# A nanobody against a putative glyoxalase from Deinococcaceae

The surface covered by this nanobody centred on an exposed helix, where nonpolar side chains lay among acidic ones, and extended over the neighbouring loops. It belonged to a putative lactoylglutathione lyase of the glyoxalase/bleomycin resistance protein/dioxygenase superfamily, from Deinococcaceae. All structures and binding effects described here were computed, and none was measured.

Target sequence: MLRALETCLYADDLALAEPFYTEVLGLTLHSKVAGRHLFYQLEGSMLLIFSPAGLAQTNGVPSHSGKAGGHACLAIARDQTDGWEARLISHGLEVTRYAWGDRGESLYFHDPAGNVLELAPPSIWGILDA

Starting nanobody: EVQLVESGGGLVQPGGSLRLSCAASDYSSSINIMGWYRQAPGKGREFVAAISSSRITSYADSVKGRFTISRDNSKNTVYLQMNSLRAEDTAVYYCAAYDYSPSGKRYWGQGTQVTVSS

This is the structural model for those sequences.
Amino acid sequence: MLRALETCLYADDLALAEPFYTEVLGLTLHSKVAGRHLFYQLEGSMLLIFSPAGLAQTNGVPSHSGKAGGHACLAIARDQTDGWEARLISHGLEVTRYAWGDRGESLYFHDPAGNVLELAPPSIWGILDA
Amino acid sequence: EVQLVESGGGLVQPGGSLRLSCAASDYSSSINIMGWYRQAPGKGREFVAAISSSRITSYADSVKGRFTISRDNSKNTVYLQMNSLRAEDTAVYYCAAYDYSPSGKRYWGQGTQVTVSS
């Protein structure tokens, strides 16, 4: 059975991305290479933030690239939605809150690179929280 | 709109030091990130260093170990200590600020000239 291990987003300016993912989202930085990437550890998976310019350097694996407008959803507990909304707003973010009927709600916002981020409970997809 | 005023530029000999300062004003919310970019004649603007309000720092490889960025949050002022200056450090240095507001706009100062002359 396959499961998603990595999610990639792209950011031209990693100096703007790092404090966003580390401070605003509170993610644990696994490793970084200046000008190339920030790797964040999630629960059971990784979030990879790449600079497209830094990816031009080969290291023996196929290169990949993307532009602004990427999207990722990070899971939260259903009862944390209000707390996360308040936190994001307190940092100055514009947050869009969307209801998926009785399955839960999503919070949408942008990172400094213009990627669309989402926080949502797994229940929006019928996935049980452990 | 955020206004940024740089100071501390000037003429210095190779191996010398300068300290740049940049004070922010007219902000309506916390300034999340402040930093420095530079532009040499005939080149694009390039990243030098940045610092967040919790003092997460980032440096371009070309300046790491020689430049130190710091920040006084109570004054919304960022500093760049530049040591062991080289001719290739000659540029106009621009202060930059970024907040997470819906505009997501990066604000720029007017620039201060740094000249490393031999």

Residues were numbered sequentially along each chain, without an antibody numbering scheme. Each variant was made from the best design so far and compared with it.

## CDR1 and CDR3 beside the helix

The first variant combined Ile33 to Val in CDR1 with Asp99 to Ser in CDR3. Ile33 had rested on the target's helical residues Leu16 and Pro19, while Asp99 had no lasting contact. The variant was predicted to perform better than the starting design, and both mutations were kept.

The shorter Val33 touched only Leu16, Ser99 made no steady contact, and the binder's Tyr100 lost its contact with the target's His91. These contacts did not explain the gain. Removing a negative charge near an acidic surface may have helped, but neither mutation was tested alone.

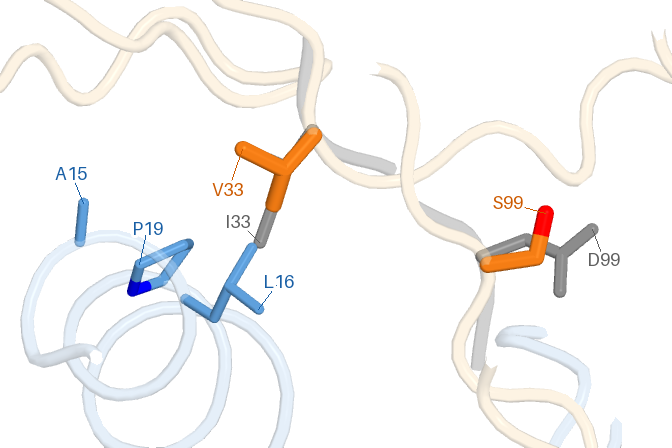
Ile33 to Val and Asp99 to Ser, with old side chains in gray, new ones in orange and the target's Ala15, Leu16 and Pro19 in blue. Dashes in these pictures mark polar contacts in a single prediction; a bond that most other predictions lack is treated as absent in the text.

Ser103 to Gly altered a CDR3 residue that had no regular contact with the target. Predicted affinity improved, and the mutation was carried forward. Gly103 made no steady contact either. Because glycine tolerates backbone angles that other residues resist, it may have let the loop settle more easily.

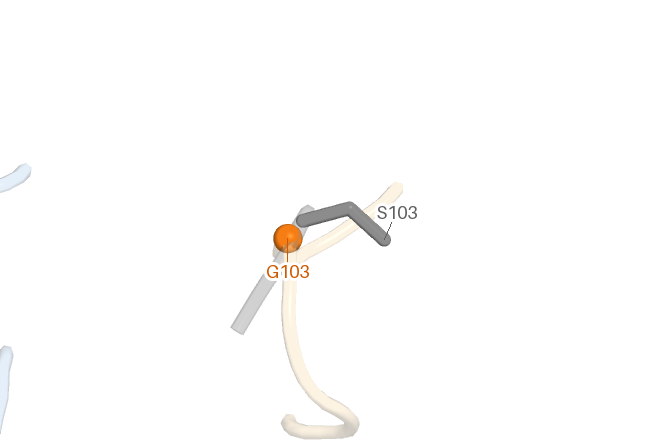
Ser103 to Gly, with no target residue near enough to be drawn.

Tyr100 to Val and Arg106 to Asp were made together in CDR3. Tyr100 had lain against the target's Phe20, Val24, His91, Leu93 and Pro112 and hydrogen-bonded to the Phe20 backbone. Arg106 had formed a salt bridge with the target's Asp13.

The complex was predicted to be far less stable, and the pair was discarded. No reliable binding pose emerged. Valine was probably too short to fill the tyrosine's pocket, and aspartate would have repelled Asp13, so either could have been responsible.

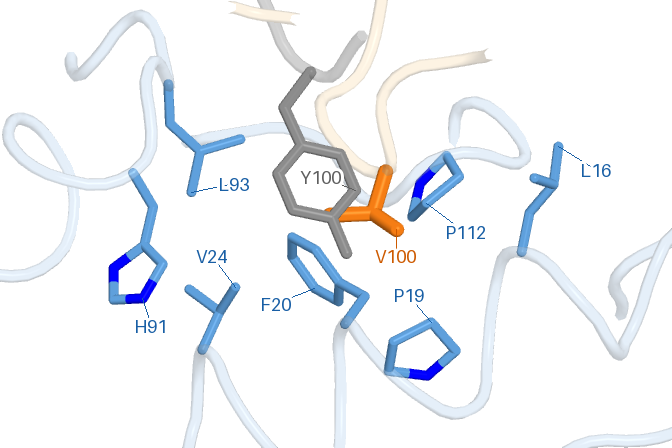
Tyr100 to Val, superimposed on the earlier design's pose, among the target's Phe20, Val24, His91, Leu93 and Pro112.

Another variant paired Tyr59 to Arg in CDR2 with Tyr98 to Leu in CDR3. Tyr59 had only grazed the target's Ala34, whereas Tyr98 had packed against Leu16 and Pro112. The mutations yielded a much looser binder in the prediction and were dropped.

Arg59 found no steady partner, and Leu98 still reached both of the tyrosine's neighbours. Elsewhere, the binder's Arg106 gained contact with Leu16, while its Ile56 lost the target's Glu18 and Thr22. Leucine may have filled the space less well than a flat ring, although Arg59 could also have disturbed CDR2.

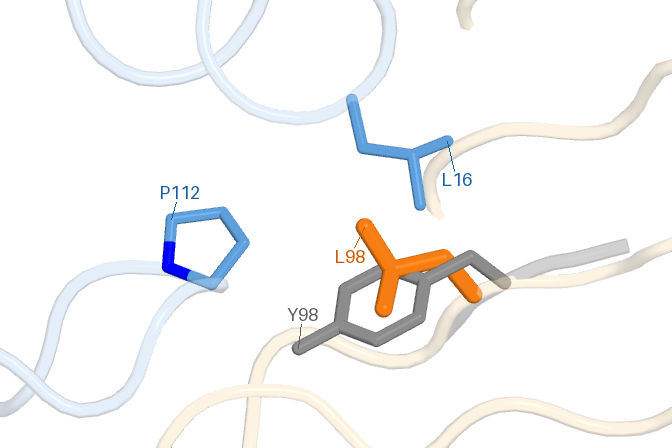
Tyr98 to Leu beside the target's Leu16 and Pro112.

## CDR3 and the target's loops

Gly104 to Thr added a branched side chain at a CDR3 position with no steady target contact. The predicted effect on binding was strongly negative, and glycine was retained.

Thr104 found no partner, but the interface shifted. The binder's Tyr98 lost Pro112, its Tyr100 gained Leu16 and Pro19, and its Thr57 backbone hydrogen-bonded to the target's Lys32. In this version of the loop, threonine may have displaced the two aromatic residues.

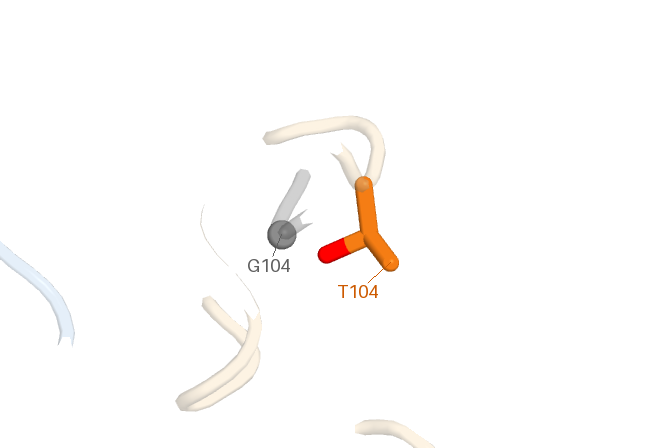
Gly104 to Thr, with no target residue within drawing range.

Tyr98 to Met was combined with Ser101 to Asp. Tyr98 had spanned the target's Leu16 and Pro112, and Ser101 had brushed its Gly92. This variant was predicted to perform far worse than the best design so far and was set aside. It could not be placed on the target with confidence. Losing the rigid ring and adding a negative charge near the target's Glu94 were both plausible causes.

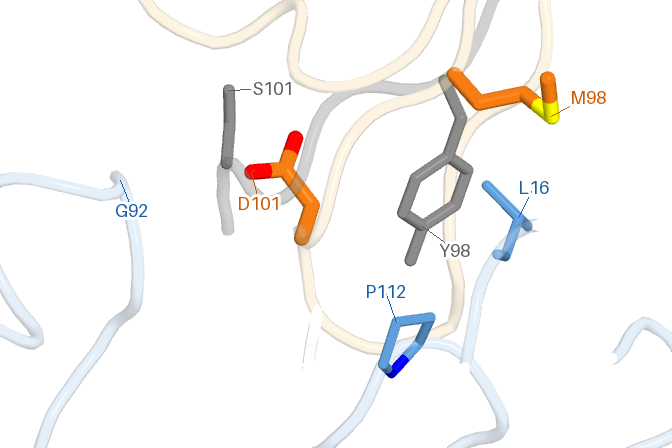
Tyr98 to Met and Ser101 to Asp, with the target's Leu16, Gly92 and Pro112.

Gly104 to Thr was then tried together with Pro102 to Lys. The binder's Pro102 had leaned on the target's Glu94, and Gly104 had no lasting contact. Computed affinity rose, and both mutations were adopted.

Thr104 now packed against Ala113 in a target loop, and Arg106 gained contact with Leu16. Lys102 had no steady partner, so no salt bridge accounted for the gain. Since the threonine alone had been unfavourable, removing the rigid proline may have allowed the loop to accommodate it. The effect of one mutation thus depended on its neighbour.

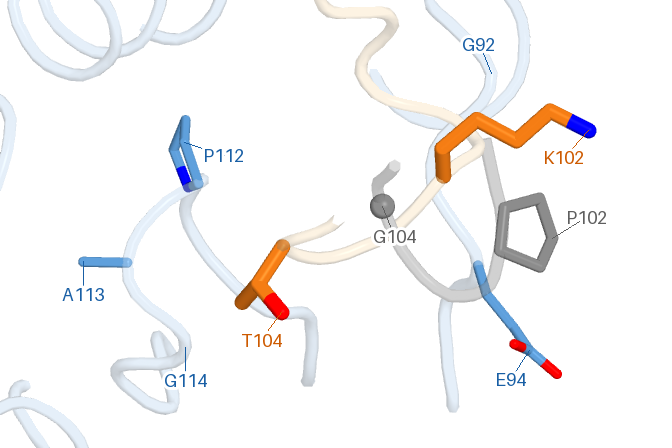
Gly104 to Thr and Pro102 to Lys, near the target's Glu94, Pro112 and Ala113.

## The nonpolar patch around Leu16 and Pro19

Tyr98 to Lys, made alone, replaced the binder's ring lying against the target's Leu16 and Pro112. The modelled complex was much less stable, and tyrosine stayed. No dependable pose was found. A flexible, charged side chain probably suited these nonpolar neighbours poorly, even on an acidic target.

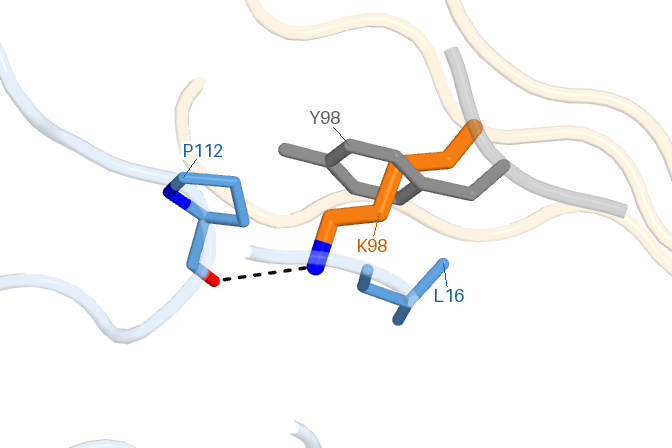
Tyr98 to Lys, next to the target's Leu16 and Pro112.

Ser52 to Arg in CDR2 was paired with Tyr98 to Gln. Ser52 had touched the target's Pro19 and hydrogen-bonded to its Glu23, while Tyr98 had covered Leu16 and Pro112. The pair yielded a far looser predicted binder and was rejected.

Again the pose was uncertain. Arginine could in principle pair with Glu23, but it may have been too large for a site so close to the helix. Glutamine also removed the ring at position 98, so the two effects could not be separated.

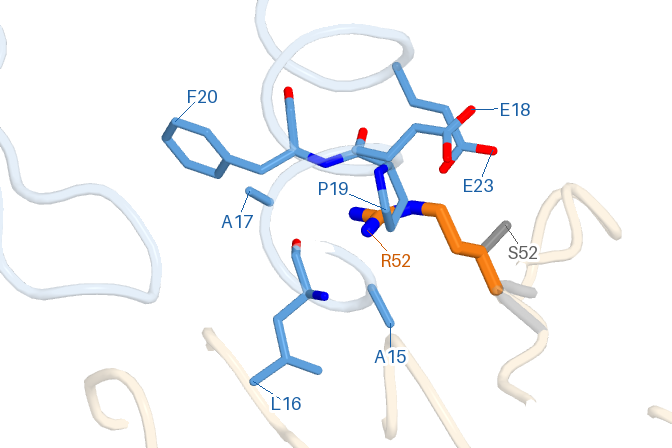
Ser52 to Arg, overlaid on the earlier design's pose, beside the target's Leu16, Pro19 and Glu23.

Arg106 to Tyr changed the CDR3 residue that formed a salt bridge with the target's Asp13 and touched its Leu16. The computed effect on binding was markedly negative, and arginine was kept. Tyr106 preserved the Leu16 contact but lost the salt bridge, suggesting that packing alone could not replace the charge pair.

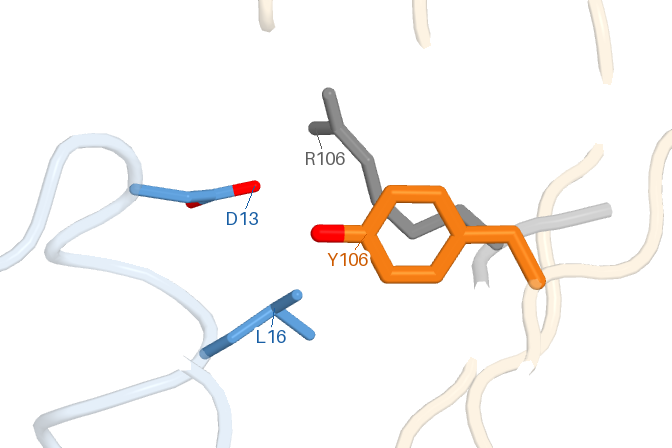
Arg106 to Tyr, with the target's Asp13 and Leu16.

## CDR2 along the acidic face of the helix

Ile56 to Tyr and Ser58 to Thr both lay in CDR2. Ile56 had covered the target's Glu18, Pro19, Thr22 and Glu23, while Ser58 had touched Ala15 and hydrogen-bonded to Glu18. The variant was predicted to outperform the best design so far and replaced it.

Tyr56 kept the isoleucine's contacts and took over hydrogen bonding to Glu18, against which Thr58 now packed. The binder's Asn32 gained a hydrogen bond to the target's His91 backbone, and its Tyr37 packed against Asp13, although Ser52 lost Pro19. A ring with a hydroxyl plausibly suited this partly polar surface, but the gain belonged to the pair.

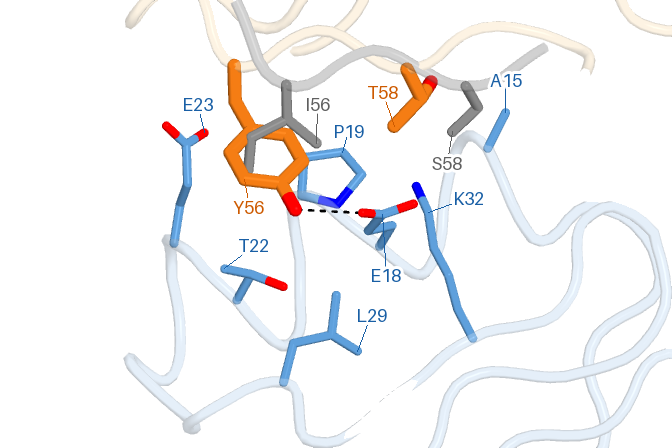
Ile56 to Tyr and Ser58 to Thr, along the target's Ala15, Glu18, Pro19, Thr22 and Glu23.

Ser52 to Thr and Tyr100 to Phe were both conservative mutations. Ser52 had hydrogen-bonded to the target's Glu23, and Tyr100 had occupied the pocket formed by Phe20, Val24, His91, Leu93 and Pro112. Predicted affinity was greatly reduced, and neither was kept.

Thr52 held the hydrogen bond and added packing on Pro19 and Glu23, but Phe100 no longer reached His91 or Pro112. The binder's Thr58 also lost Glu18, while its Ser101 settled against Gly92. The tyrosine hydroxyl may have helped seat the ring, or threonine's extra methyl may have crowded the helix.

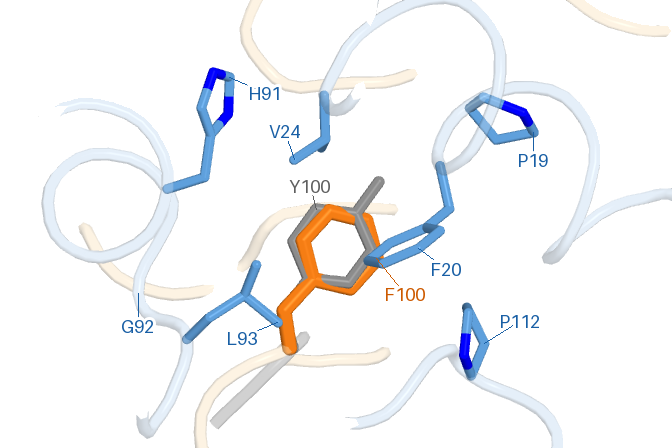
Tyr100 to Phe among the target's Phe20, Val24, His91, Leu93 and Pro112.

Ser52 to Val came with Tyr56 to Trp. Ser52 had bonded to the target's Glu23, and Tyr56 had lain along the helix with a hydrogen bond to Glu18. The complex was computed to be far less stable, and the variant was abandoned.

Val52 touched only Pro19, while Trp56 lost both the Glu18 bond and contact with Thr22. The binder also lost the bond from Ser54 to Glu23, along with the packing of Thr58 on Glu18 and Tyr100 on Pro112. Removing two hydroxyls probably left the glutamates poorly satisfied.

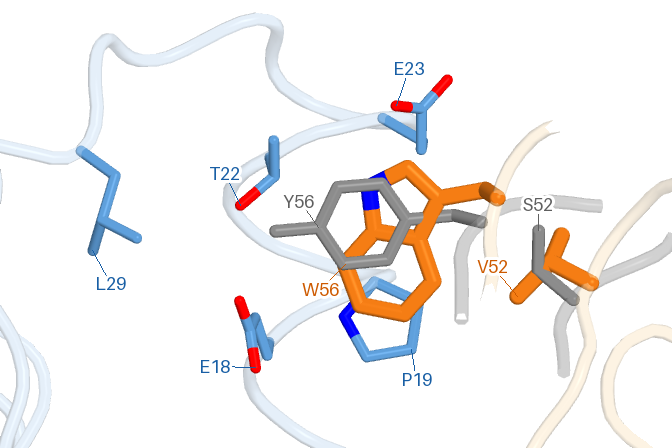
Tyr56 to Trp and Ser52 to Val, facing the target's Glu18, Pro19, Thr22 and Glu23.

Ser52 to Asp was combined with Thr104 to Ser in CDR3. The old residues had hydrogen-bonded to the target's Glu23 and packed against its Ala113, respectively. The mutations yielded a looser binder in the model and were not retained.

Asp52 touched Pro19, but neither it nor Ser54 bonded to Glu23, as might be expected when two carboxylates are brought together. Ser104 only skimmed the target's Asp111 and Pro112, and the binder's Tyr37 lost its packing on Asp13. A new hydrogen bond from Tyr98 to the Pro112 backbone apparently did not compensate.

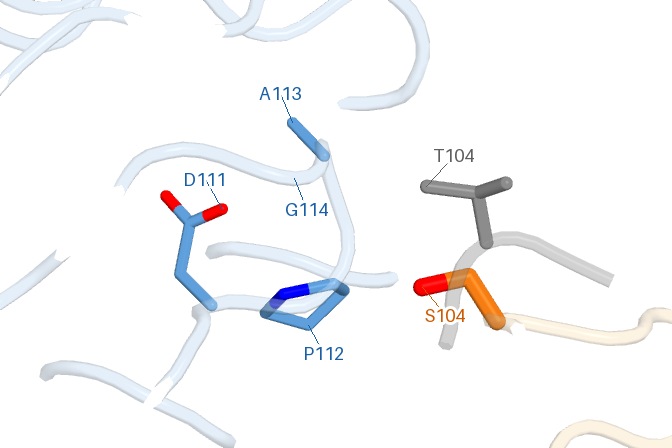
Thr104 to Ser, near the target's Asp111, Pro112, Ala113 and Gly114.

Thr58 to Asp was paired with Ser101 to Arg. The binder's Thr58 had rested on the target's Glu18, and its Ser101 had lightly touched Gly92 and Glu94. The predicted effect on binding was strongly negative, and both were discarded.

Asp58 formed a salt bridge with the target's Lys32 but also sat close to the like-charged Glu18. Arg101 merely grazed Gly92, and Tyr56 lost Pro19. Repulsion may have outweighed the new bridge, though the arginine's share remained unknown.

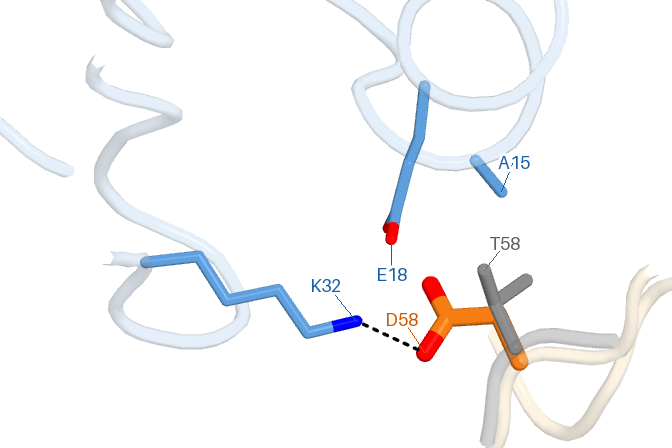
Thr58 to Asp, with the target's Ala15, Glu18 and Lys32.

## The whole interface

The best design overall carried Ile33 to Val, Ile56 to Tyr, Ser58 to Thr, Asp99 to Ser, Pro102 to Lys, Ser103 to Gly and Gly104 to Thr. It was predicted to bind far better than the starting nanobody, with a confidently modelled interface.

Final nanobody: EVQLVESGGGLVQPGGSLRLSCAASDYSSSINVMGWYRQAPGKGREFVAAISSSRYTTYADSVKGRFTISRDNSKNTVYLQMNSLRAEDTAVYYCAAYSYSKGTKRYWGQGTQVTVSS

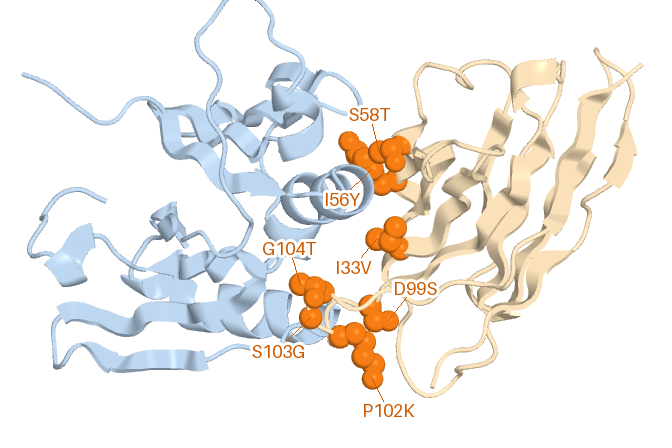
The final complex, with the target in pale blue, the binder in pale orange and side chains that differ from the start as orange spheres.

## What this target wants from a binder

The predictions favoured three CDR3 anchors: Tyr98 against the target's Leu16 and Pro112, Tyr100 in the pocket around Phe20, and Arg106 paired with Asp13. Every variant that replaced one of them fared much worse, although only positions 98 and 106 were tested singly. The binder's Val33 on Leu16, and its framework residues Tyr37 on Asp13 and Phe47 on Ala15, completed the central contact.

Along the helix, the predictions favoured hydroxyl groups in CDR2: small serines at 52 and 54 for the target's Glu23, and Tyr56 with Thr58 for its Glu18. At the CDR3 tip, they favoured Gly103, and Thr104 against Ala113 only when Lys had replaced Pro102. They argued against acidic residues facing the target's carboxylates, larger side chains at position 52, and any loss of the anchoring tyrosines or the Asp13 salt bridge.